The starting design was an 88-residue minibinder, modelled against a DeoR family transcriptional regulator from Flavobacteriia, and it rested on the target mainly through its first helix. All structures and binding outcomes here were computed predictions, not measurements.

Target sequence: MKKKERQQKIIDEVSINRKVSSSFLSERLDVSEDTIRRDIKQLHDKGLITKVHGGAISNIQKLYHYNEDVIYNREGKVRIAQKAISLIEDGMVIIISGGTTNLMFAKLLPKKLKATVYTYSLPIAMQLTEHPLIETIFIGGKIHRSSMVTTGIDVIQHLSDIRADICFMGVSALDVEHGITDEGYEVSLIKKAMINASNQIVYLASINKLNLIHNYNVCELKEIDMVVTDLEINDPKLKNYISAGLNLL

Starting design: SRFRPPYSKGVVMDDDALEMQSLRLGIDLDKFPESPEGQDEAAEALRDLADDDEDFAKAFVSKLYKRFGGPESDEIFERLVDRVFYDR

Here is the predicted structure of the unmutated complex.
């Protein structure tokens, strides 16, 4: 097989699979891994693929790439997502906020789910493109680089025109006395707009969000419709919240 | 604490942003700061980030310290800052 033909096959495999290992390419193309690494480097230098440790990814994958394997508290977020999926039905209009818990939830949504989903999160909007029966509506605005969400009055105004059946909202801090609080004023305003836009609010709270207070109020404990936790409901850490009347799943 | 997080101009990073950026950068917050492997991975990713956007990398390290810092980890954070921001 000539070098030009081999390199075109590498481009094709990266395009189809989005990510390939050097060992996969070596076996499939029947050449040494050293040959594959040199080919990947040359193709990377030409801007045709992106070199990563142990292989290559497509340049399209690089534009919105994230390393799925390093989601903090992945197992807890999977448990939260599985519980949250039980609350959705075909035909719903859904709002999904930002954060890695909601990213895991979006990732685990059934491929057969028929719904309309609004989100201001860039990673979540990209994830939802893999769900063919979901109509995804991205709420545009000024991009906040660190959280990878849109912000500002445009987001709030768009939310004011929506009547969602259910909203899945990430939690920055939950406390028995102070309810749900957030680290950012603008974020707290967007979360309040999401509350006003939705018939039901489901708050997704991993264990590390319990017993924290930040400077900006989102809602009081008595105003919370439901919190989905990664803990078992009989966990001692939930006792004070249950005693205060918090609806937990 | 003797460690002083690096100052970042105009970049604010909350816990959700830290987690989202750690995912994008390939930094495993379940491993860092406890493992040498986690420390090495974080330093390599953040050095690359700092070459392109030093203030963003400083904001990340500052928030990382706020979340994981303490007397027992100060030396780890000192080595991280040296490795990321000060070329040897």
């Amino acid at each position: 097989m000539k070098k030009k033909e081999r390199q075109q096959k590498i481009i094709d495999e990266v395009s189809i699979n989005r990510k390939v290992s050097s060992s996969f390419l070596s076996e499939r193309l029947d050449v040494s891994e050293d040959t594959i690494r040199r080919d990947i480097k040359q193709l990377h230098d030409k801007g045709l693929i992106t070199k990563v440790h142990g292989g290559a990814i497509s340049n399209i994958q690089k534009l919105y790439h994230y390393n799925e394997d390093v989601i903090y508290n992945r197992e807890g977020k999977v448990r939260i997502a599985q519980k949250a999926i039980s609350l959705i039905e075909d035909g719903m209009v859904i709002i999904i906020s930002g954060g890695t818990t909601n990213l895991m939830f979006a990732k685990l949504l059934p491929k057969k789910l028929k719904a309309t989903v609004y989100t201001y999160s860039l990673p979540i909007a990209m994830q939802l493109t893999e769900h063919p029966l979901i109509e995804t509506i991205f709420i545009g605005g000024k991009i906040h680089r660190s959280s990878m969400v849109t912000t500002g009055i445009d987001v709030i105004q768009h939310l004011s025109d929506i009547r969602a059946d259910i909203c899945f909202m990430g939690v920055s801090a939950l406390d028995v006395e102070h309810g749900i609080t957030d680290e950012g004023y603008e974020v707290s305003l967007i979360k309040k707009a999401m509350i006003n836009a939705s018939n039901q609010i489901v708050y997704l709270a991993s264990i590390n969000k319990l017993n924290l207070i930040h400077n900006y109020n989102v809602c009081e404990l008595k105003e919370i419709d439901m919190v989905v936790t990664d803990l078992e409901i009989n966990d001692p850490k939930l006792k004070n919240y249950i005693s205060a009347g918090l609806n937990l799943l | 604490s003797r460690f002083r997080p690096p100052y970042s101009k105009g970049v604010v990073m909350d816990d959700d942003a830290l987690e989202m950026q750690s995912l994008r950068l390939g930094i495993d917050l379940d491993k860092f700061p406890e493992s040498p492997e986690g420390q090495d991975e974080a330093a390599e990713a953040l050095r690359d980030l700092a070459d392109d956007d030093e203030d963003f990398a400083k904001a990340f390290v500052s928030k990382l310290y706020k979340r994981f810092g303490g007397p027992e980890s100060d030396e780890i954070f000192e080595r991280l800052v040296d490795r990321v921001f000060y070329d040897r």

Along that helix, the binder's Met20 lay against the target's Gly99, Thr100, Pro123 and Met148, while its Ala17 and Gln21 met the target loop around Ser146. Binder Asp16 and Glu19 formed salt bridges with target Lys209 and Lys77, respectively. From the binder's third helix, Phe56, Lys63 and Arg67 reached the target's Arg145, Glu183 and Tyr72. Each trial mutated the best design so far, called the parent, and was judged against it.

Trial 1 put glutamate in place of the binder's Asp16. For this variant, predicted binding was about the same. The longer side chain kept the negative charge and exchanged a salt bridge with target Lys209 for one with Lys191, apparently an even trade. The starting design remained the parent.

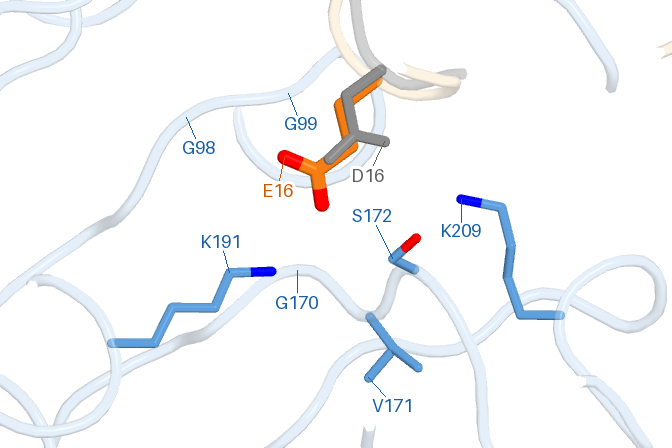
Glutamate in place of binder Asp16 near target Lys191 and Lys209, with the old side chain gray, the new one orange and target residues blue. In every panel, a dashed line is a polar contact in that particular model; the text goes by what most predictions agree on, which may be fewer bonds.

In trial 2, the model said that leucine in place of the binder's Ala17 greatly weakened the interface. Alanine's methyl group had fitted against target Ser146 and Ser147, whereas the variant could not be placed reliably. The helix probably ran too close to this loop to admit a larger side chain, and alanine stayed.

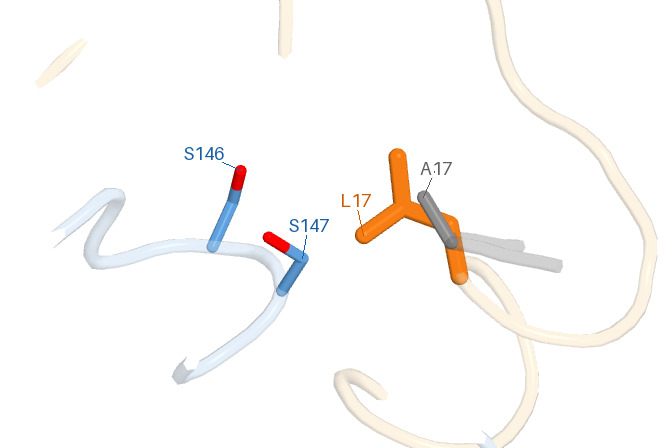
Leucine in place of binder Ala17, beside target Ser146 and Ser147.

Trial 3 gave the binder aspartate in place of Val12 and tyrosine in place of Arg24, which together were predicted to make it bind better. Position 12 kept its backbone hydrogen bond to target Ser146. Where arginine had touched only the target's Met148, tyrosine also reached His65, Tyr66 and Pro123, a surface of rings well suited to an aromatic partner. That broader contact was the likelier source of the gain, although neither mutation was made alone. Both were carried forward.

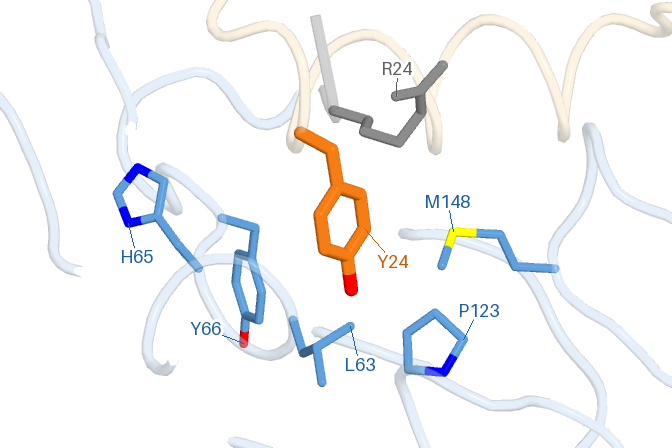
Tyrosine in place of binder Arg24, among target His65, Tyr66, Pro123 and Met148.

Trial 4 put alanine in place of the binder's Leu23: predicted binding improved over the parent. Leucine had touched target Tyr66, Val70, Ile71 and Thr100, and alanine gave all of this up, keeping just the hydrogen bond between its backbone and that of target Asn67. The contacts did not explain the gain, though a smaller side chain may have let the backbones meet with less strain. Ala23 became part of the parent.

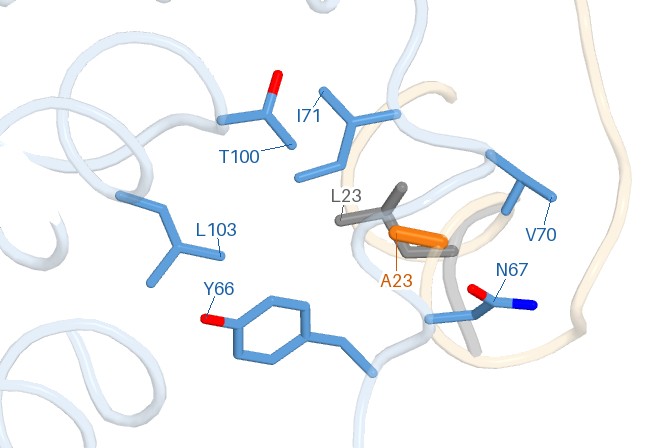
Alanine in place of binder Leu23, near target Tyr66, Asn67, Val70 and Ile71.

Trial 5 combined methionine in place of the binder's Ala23 with arginine in place of its Tyr24. For this variant, modelled binding was worse. Methionine added contacts with target Tyr66, Asn67, Ile71 and Leu103, but arginine retained only Met148 from the target patch that tyrosine had covered. Renewed bulk at 23, the missing ring at 24 or both could have been responsible, and neither mutation was kept.

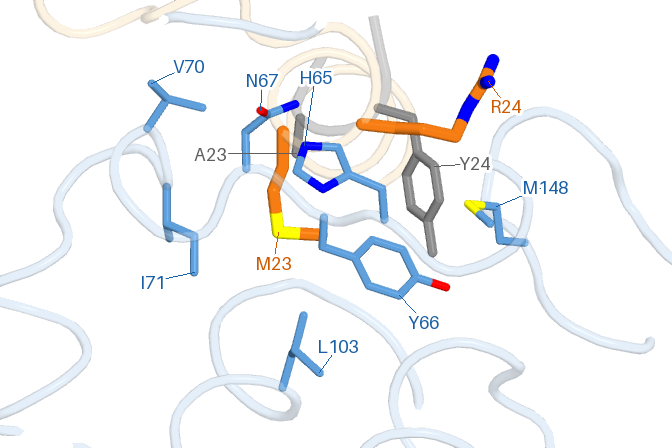
Methionine and arginine in place of binder Ala23 and Tyr24, with target Tyr66, Ile71, Leu103 and Met148.

In trial 6, the binder received tryptophan in place of Met20 and tyrosine in place of Phe56. According to the model, the pair weakened the interface severely, and no dependable bound arrangement emerged. Methionine had nestled against target Gly99, Thr100, Leu103 and Pro123, and phenylalanine against target Arg145 and Ser146. A rigid indole may not have fitted where flexible methionine did, but this trial could not apportion the loss. The parent stood.

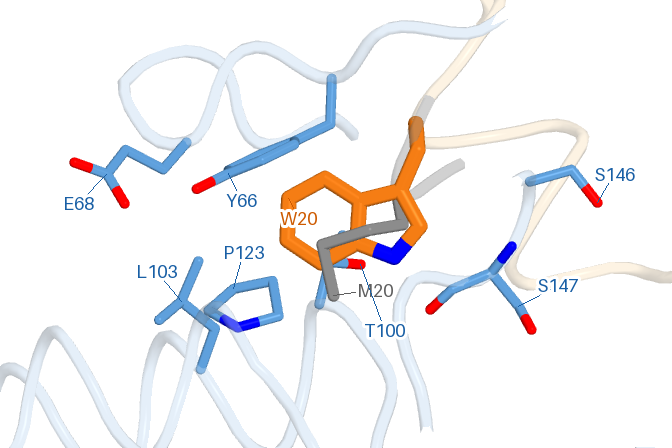
Tryptophan in place of binder Met20, near target Thr100, Leu103 and Pro123.

In trial 7, tryptophan in place of the binder's Glu19 was predicted to make it bind far worse. Both side chains touched target Tyr72, but tryptophan lost the salt bridge to target Lys77 and the hydrogen bond to Thr100. A large aromatic surface seemed a poor substitute for a carboxylate with polar partners, and glutamate stayed.

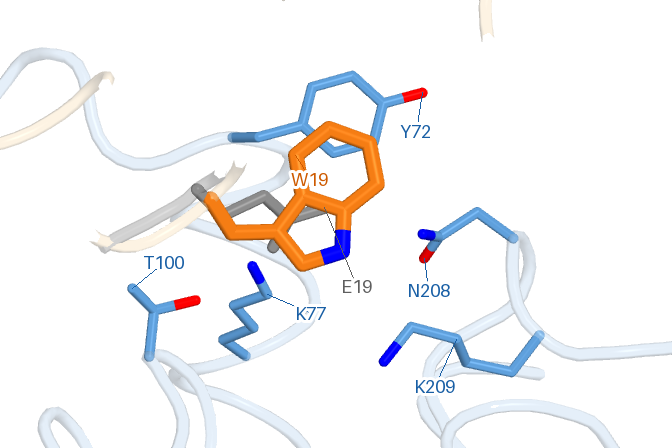
Tryptophan in place of binder Glu19, with target Tyr72, Lys77 and Thr100.

Trial 8 put leucine in place of the binder's Tyr24: computed binding deteriorated relative to the parent. Leucine still met target Tyr66 and Met148 but no longer reached Tyr64, His65 or Pro123. This single mutation suggested that hydrophobicity was not enough, and that the patch rewarded the reach and flat face of a ring. Tyrosine was retained.

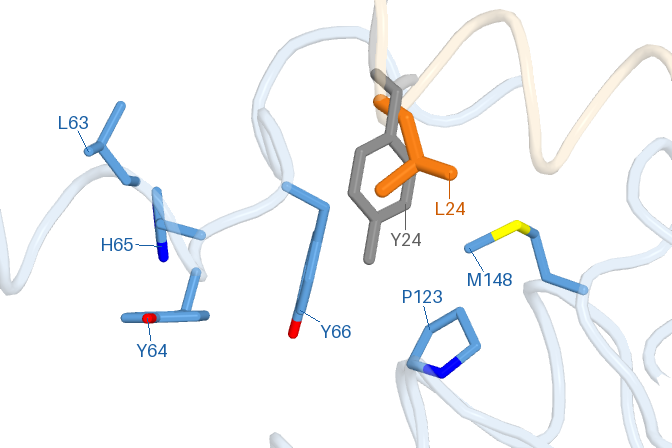
Leucine in place of binder Tyr24, with target Tyr64, His65, Tyr66, Pro123 and Met148.

Trial 9 introduced aspartate in place of the binder's Gln21 and leucine in place of its Arg67. For this variant, the predicted interface was far worse, and the binder's position was too uncertain to read contacts from. Glutamine had hydrogen-bonded to the target backbone at Arg145 and Ser146, while arginine had leaned on target Tyr72. Aspartate is shorter and lacks glutamine's amide donor, so it may have broken those bonds, though losing the arginine could also have mattered. Both mutations were dropped.

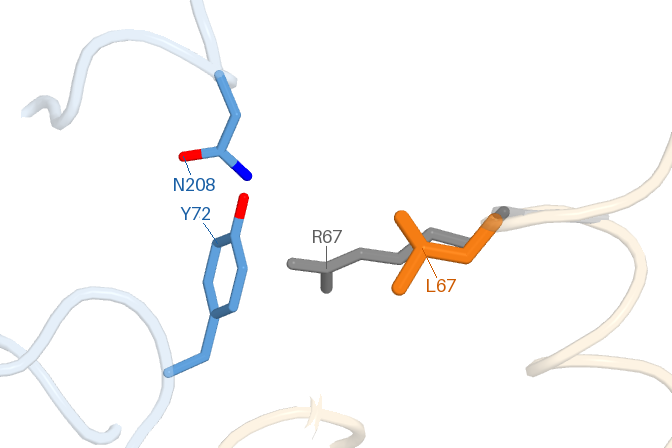
Leucine in place of binder Arg67 near target Tyr72 and Asn208, with the variant laid onto the parent's pose.

In trial 10, the model said that tyrosine in place of the binder's Asp15, with phenylalanine in place of its Tyr24, left the interface about as strong as before. The new tyrosine kept a backbone hydrogen bond to target Glu183 and added contact with that residue and His214. Phenylalanine held the target's His65, Tyr66, Pro123 and Met148, losing only Tyr64. The hydroxyl at 24 thus seemed dispensable, unless the other mutation masked its loss. The parent was unchanged.

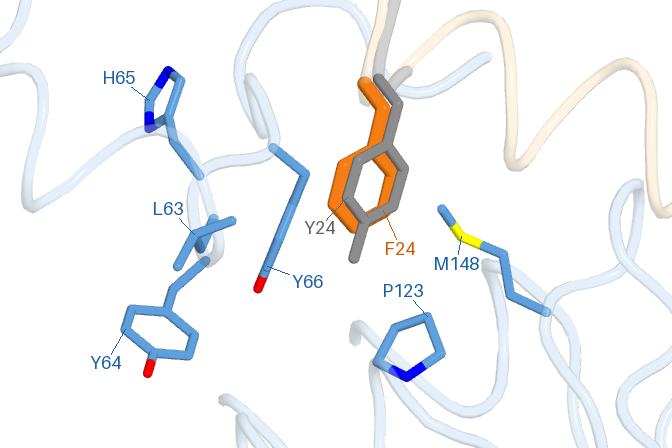
Phenylalanine in place of binder Tyr24, among target Tyr64, His65, Tyr66, Pro123 and Met148.

Trial 11 gave the binder glutamate in place of Asp12 and glutamine in place of Tyr24, and these were predicted to make it bind worse. The backbone hydrogen bond from position 12 to target Ser146 survived, but glutamine only grazed target His65, Tyr66 and Met148. Loss of the ring was the more plausible cause, in line with trial 8. Neither mutation went forward.

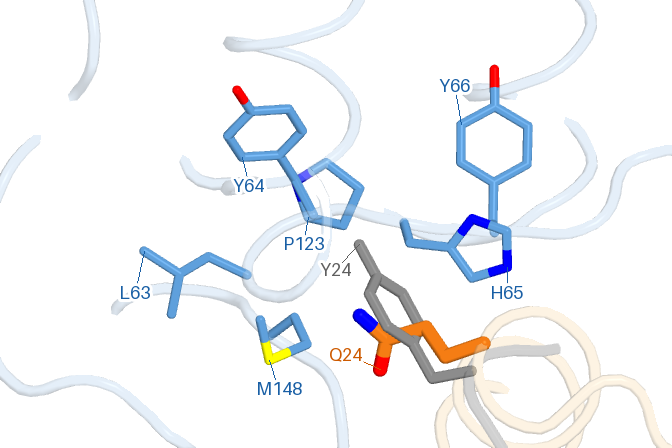
Glutamine in place of binder Tyr24, near target His65, Tyr66 and Met148.

Trial 12 put asparagine in place of the binder's Asp28: predicted binding held roughly steady against the parent. The two similarly shaped side chains both rested on target Val70, so charge appeared to matter little at this loop position. Aspartate stayed.

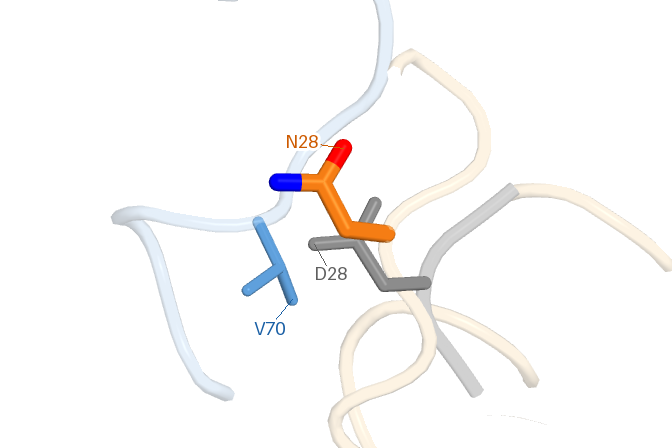
Asparagine in place of binder Asp28, beside target Val70.

Trial 13 tested isoleucine in place of the binder's Glu19. For this variant, computed binding was far worse. Isoleucine touched target Tyr72 and Thr100, but its side chain could neither pair with target Lys77 nor accept a hydrogen bond. Contacts also slipped elsewhere, including that of binder Tyr24 with target Pro123. Two differently shaped uncharged replacements had now fared alike, pointing to a need for the carboxylate, which was kept.

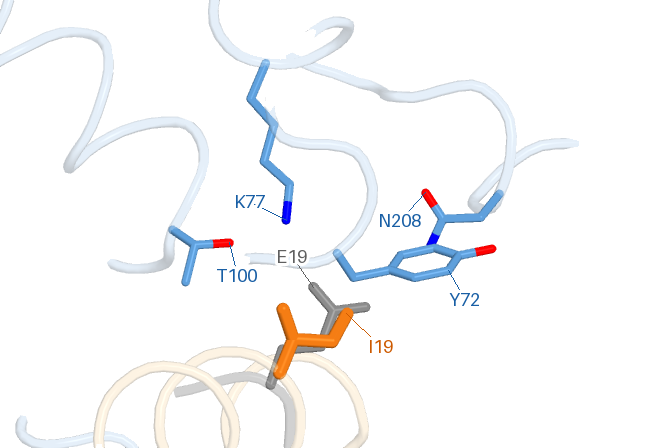
Isoleucine in place of binder Glu19, with target Tyr72, Lys77 and Thr100.

Trial 14 paired arginine in place of the binder's Tyr24 with leucine in place of its Phe56. In the model, the strength of the interface was largely unchanged. Arginine again touched only target Met148, and leucine kept target Ser146 while letting go of Arg145. Since removing the ring at 24 had otherwise accompanied a loss, something probably compensated, perhaps the leucine or a new salt bridge between binder Asp48 and target Lys51. The parent was retained.

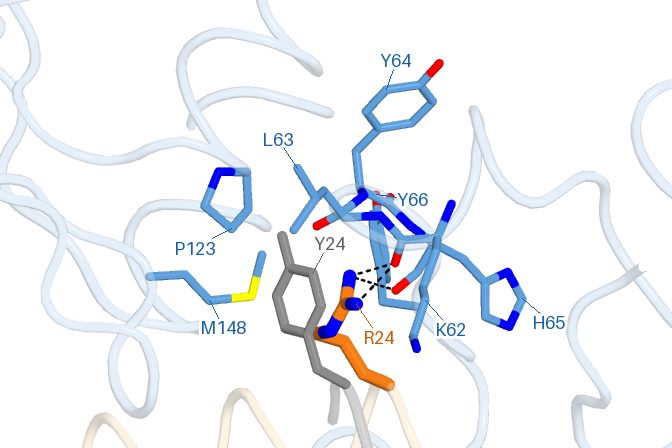
Arginine in place of binder Tyr24, near target His65, Tyr66, Pro123 and Met148.

In trial 15, tyrosine in place of the binder's Phe56 was predicted to make it bind worse. Both rings lay against target Arg145 and Ser146, so the contacts offered no explanation, although the added hydroxyl may have been awkward to accommodate. The loss was milder than in trial 6, suggesting that tryptophan at 20 had done further harm there. Phenylalanine remained in the parent.

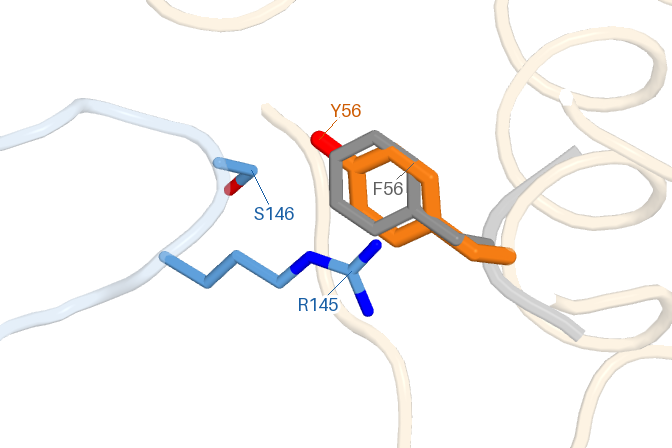
Tyrosine in place of binder Phe56, beside target Arg145 and Ser146.

Trial 16 put leucine in place of the binder's Asp14 and serine in place of its Met20: predicted binding fell far below the parent's, and no trustworthy placement was found. Removing the aspartate might have eased repulsion from target Asp182 and Glu183. Small, polar serine, however, could hardly have filled methionine's space against target Gly99, Thr100, Leu103 and Pro123. That was the likelier problem, though it was not isolated, and the pair was discarded.

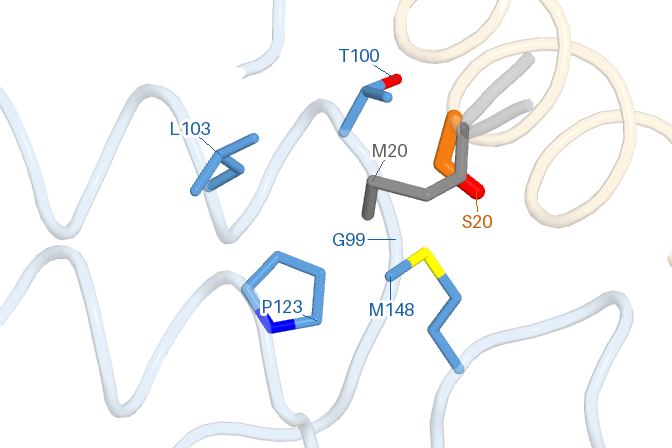
Serine in place of binder Met20 near target Gly99, Thr100, Leu103 and Pro123, with the variant laid onto the parent's pose.

Trial 17 combined leucine in place of the binder's Phe56 with arginine in place of its Lys63. For this variant, predicted binding was better. Leucine again kept target Ser146 and released Arg145, while arginine preserved the salt bridge to target Glu183, which binder Lys66 now joined. Binder Glu19 lost its hydrogen bond to target Thr100 but remained paired with Lys77. Added charge pairing, a smaller residue at 56 or both may have helped, and both mutations were kept.

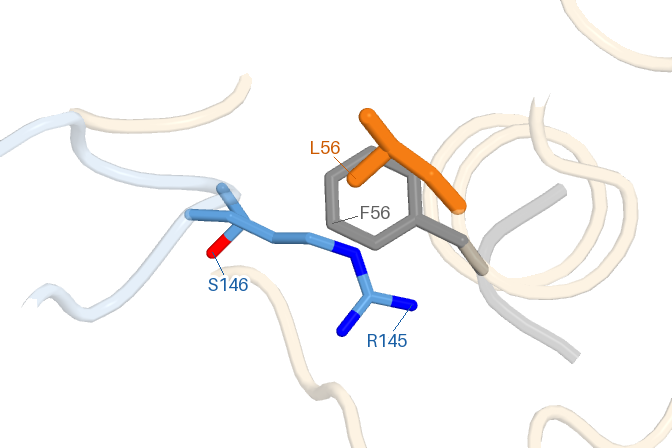
Leucine in place of binder Phe56, beside target Arg145 and Ser146.

That variant was the best overall, with a confidently modelled interface and predicted binding far better than at the start. It carried Asp12, Ala23, Tyr24, Leu56 and Arg63 as its new residues.

Final design: SRFRPPYSKGVDMDDDALEMQSAYLGIDLDKFPESPEGQDEAAEALRDLADDDEDLAKAFVSRLYKRFGGPESDEIFERLVDRVFYDR

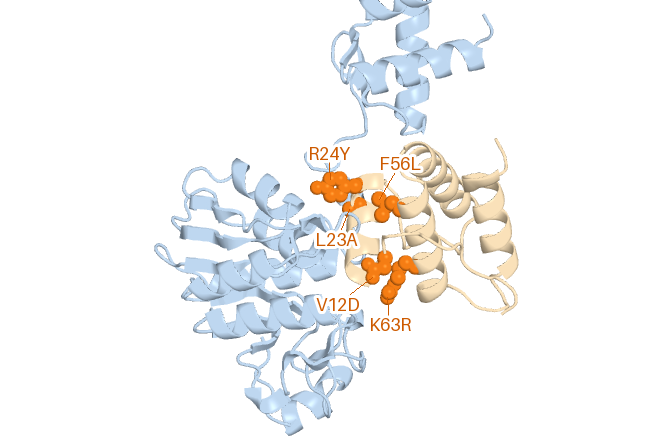
The final complex, with the target pale blue, the binder pale orange and side chains that differ from the start as orange spheres.

Taken together, the predictions favored a binder anchored by its first helix. They favored glutamate at 19, probably for its salt bridge with target Lys77, and an aromatic ring at 24 across target His65, Tyr66, Pro123 and Met148. Alanine was preferred to leucine at both 17 and 23, where the helix met target loops. Methionine at 20, against target Thr100 and Leu103, and glutamine at 21, bonded to the target backbone, also looked worth preserving, although that evidence came from paired mutations. On the third helix, leucine at 56 and arginine at 63, the latter facing target Glu183, were favored as a pair. Conservative changes at binder positions 16 and 28 made little predicted difference. The changes to avoid, by these predictions, were bulk at 17 or 23, hydrophobic residues at 19, tyrosine at 56, loss of the ring at 24 without compensation, and probably much larger or smaller side chains at 20.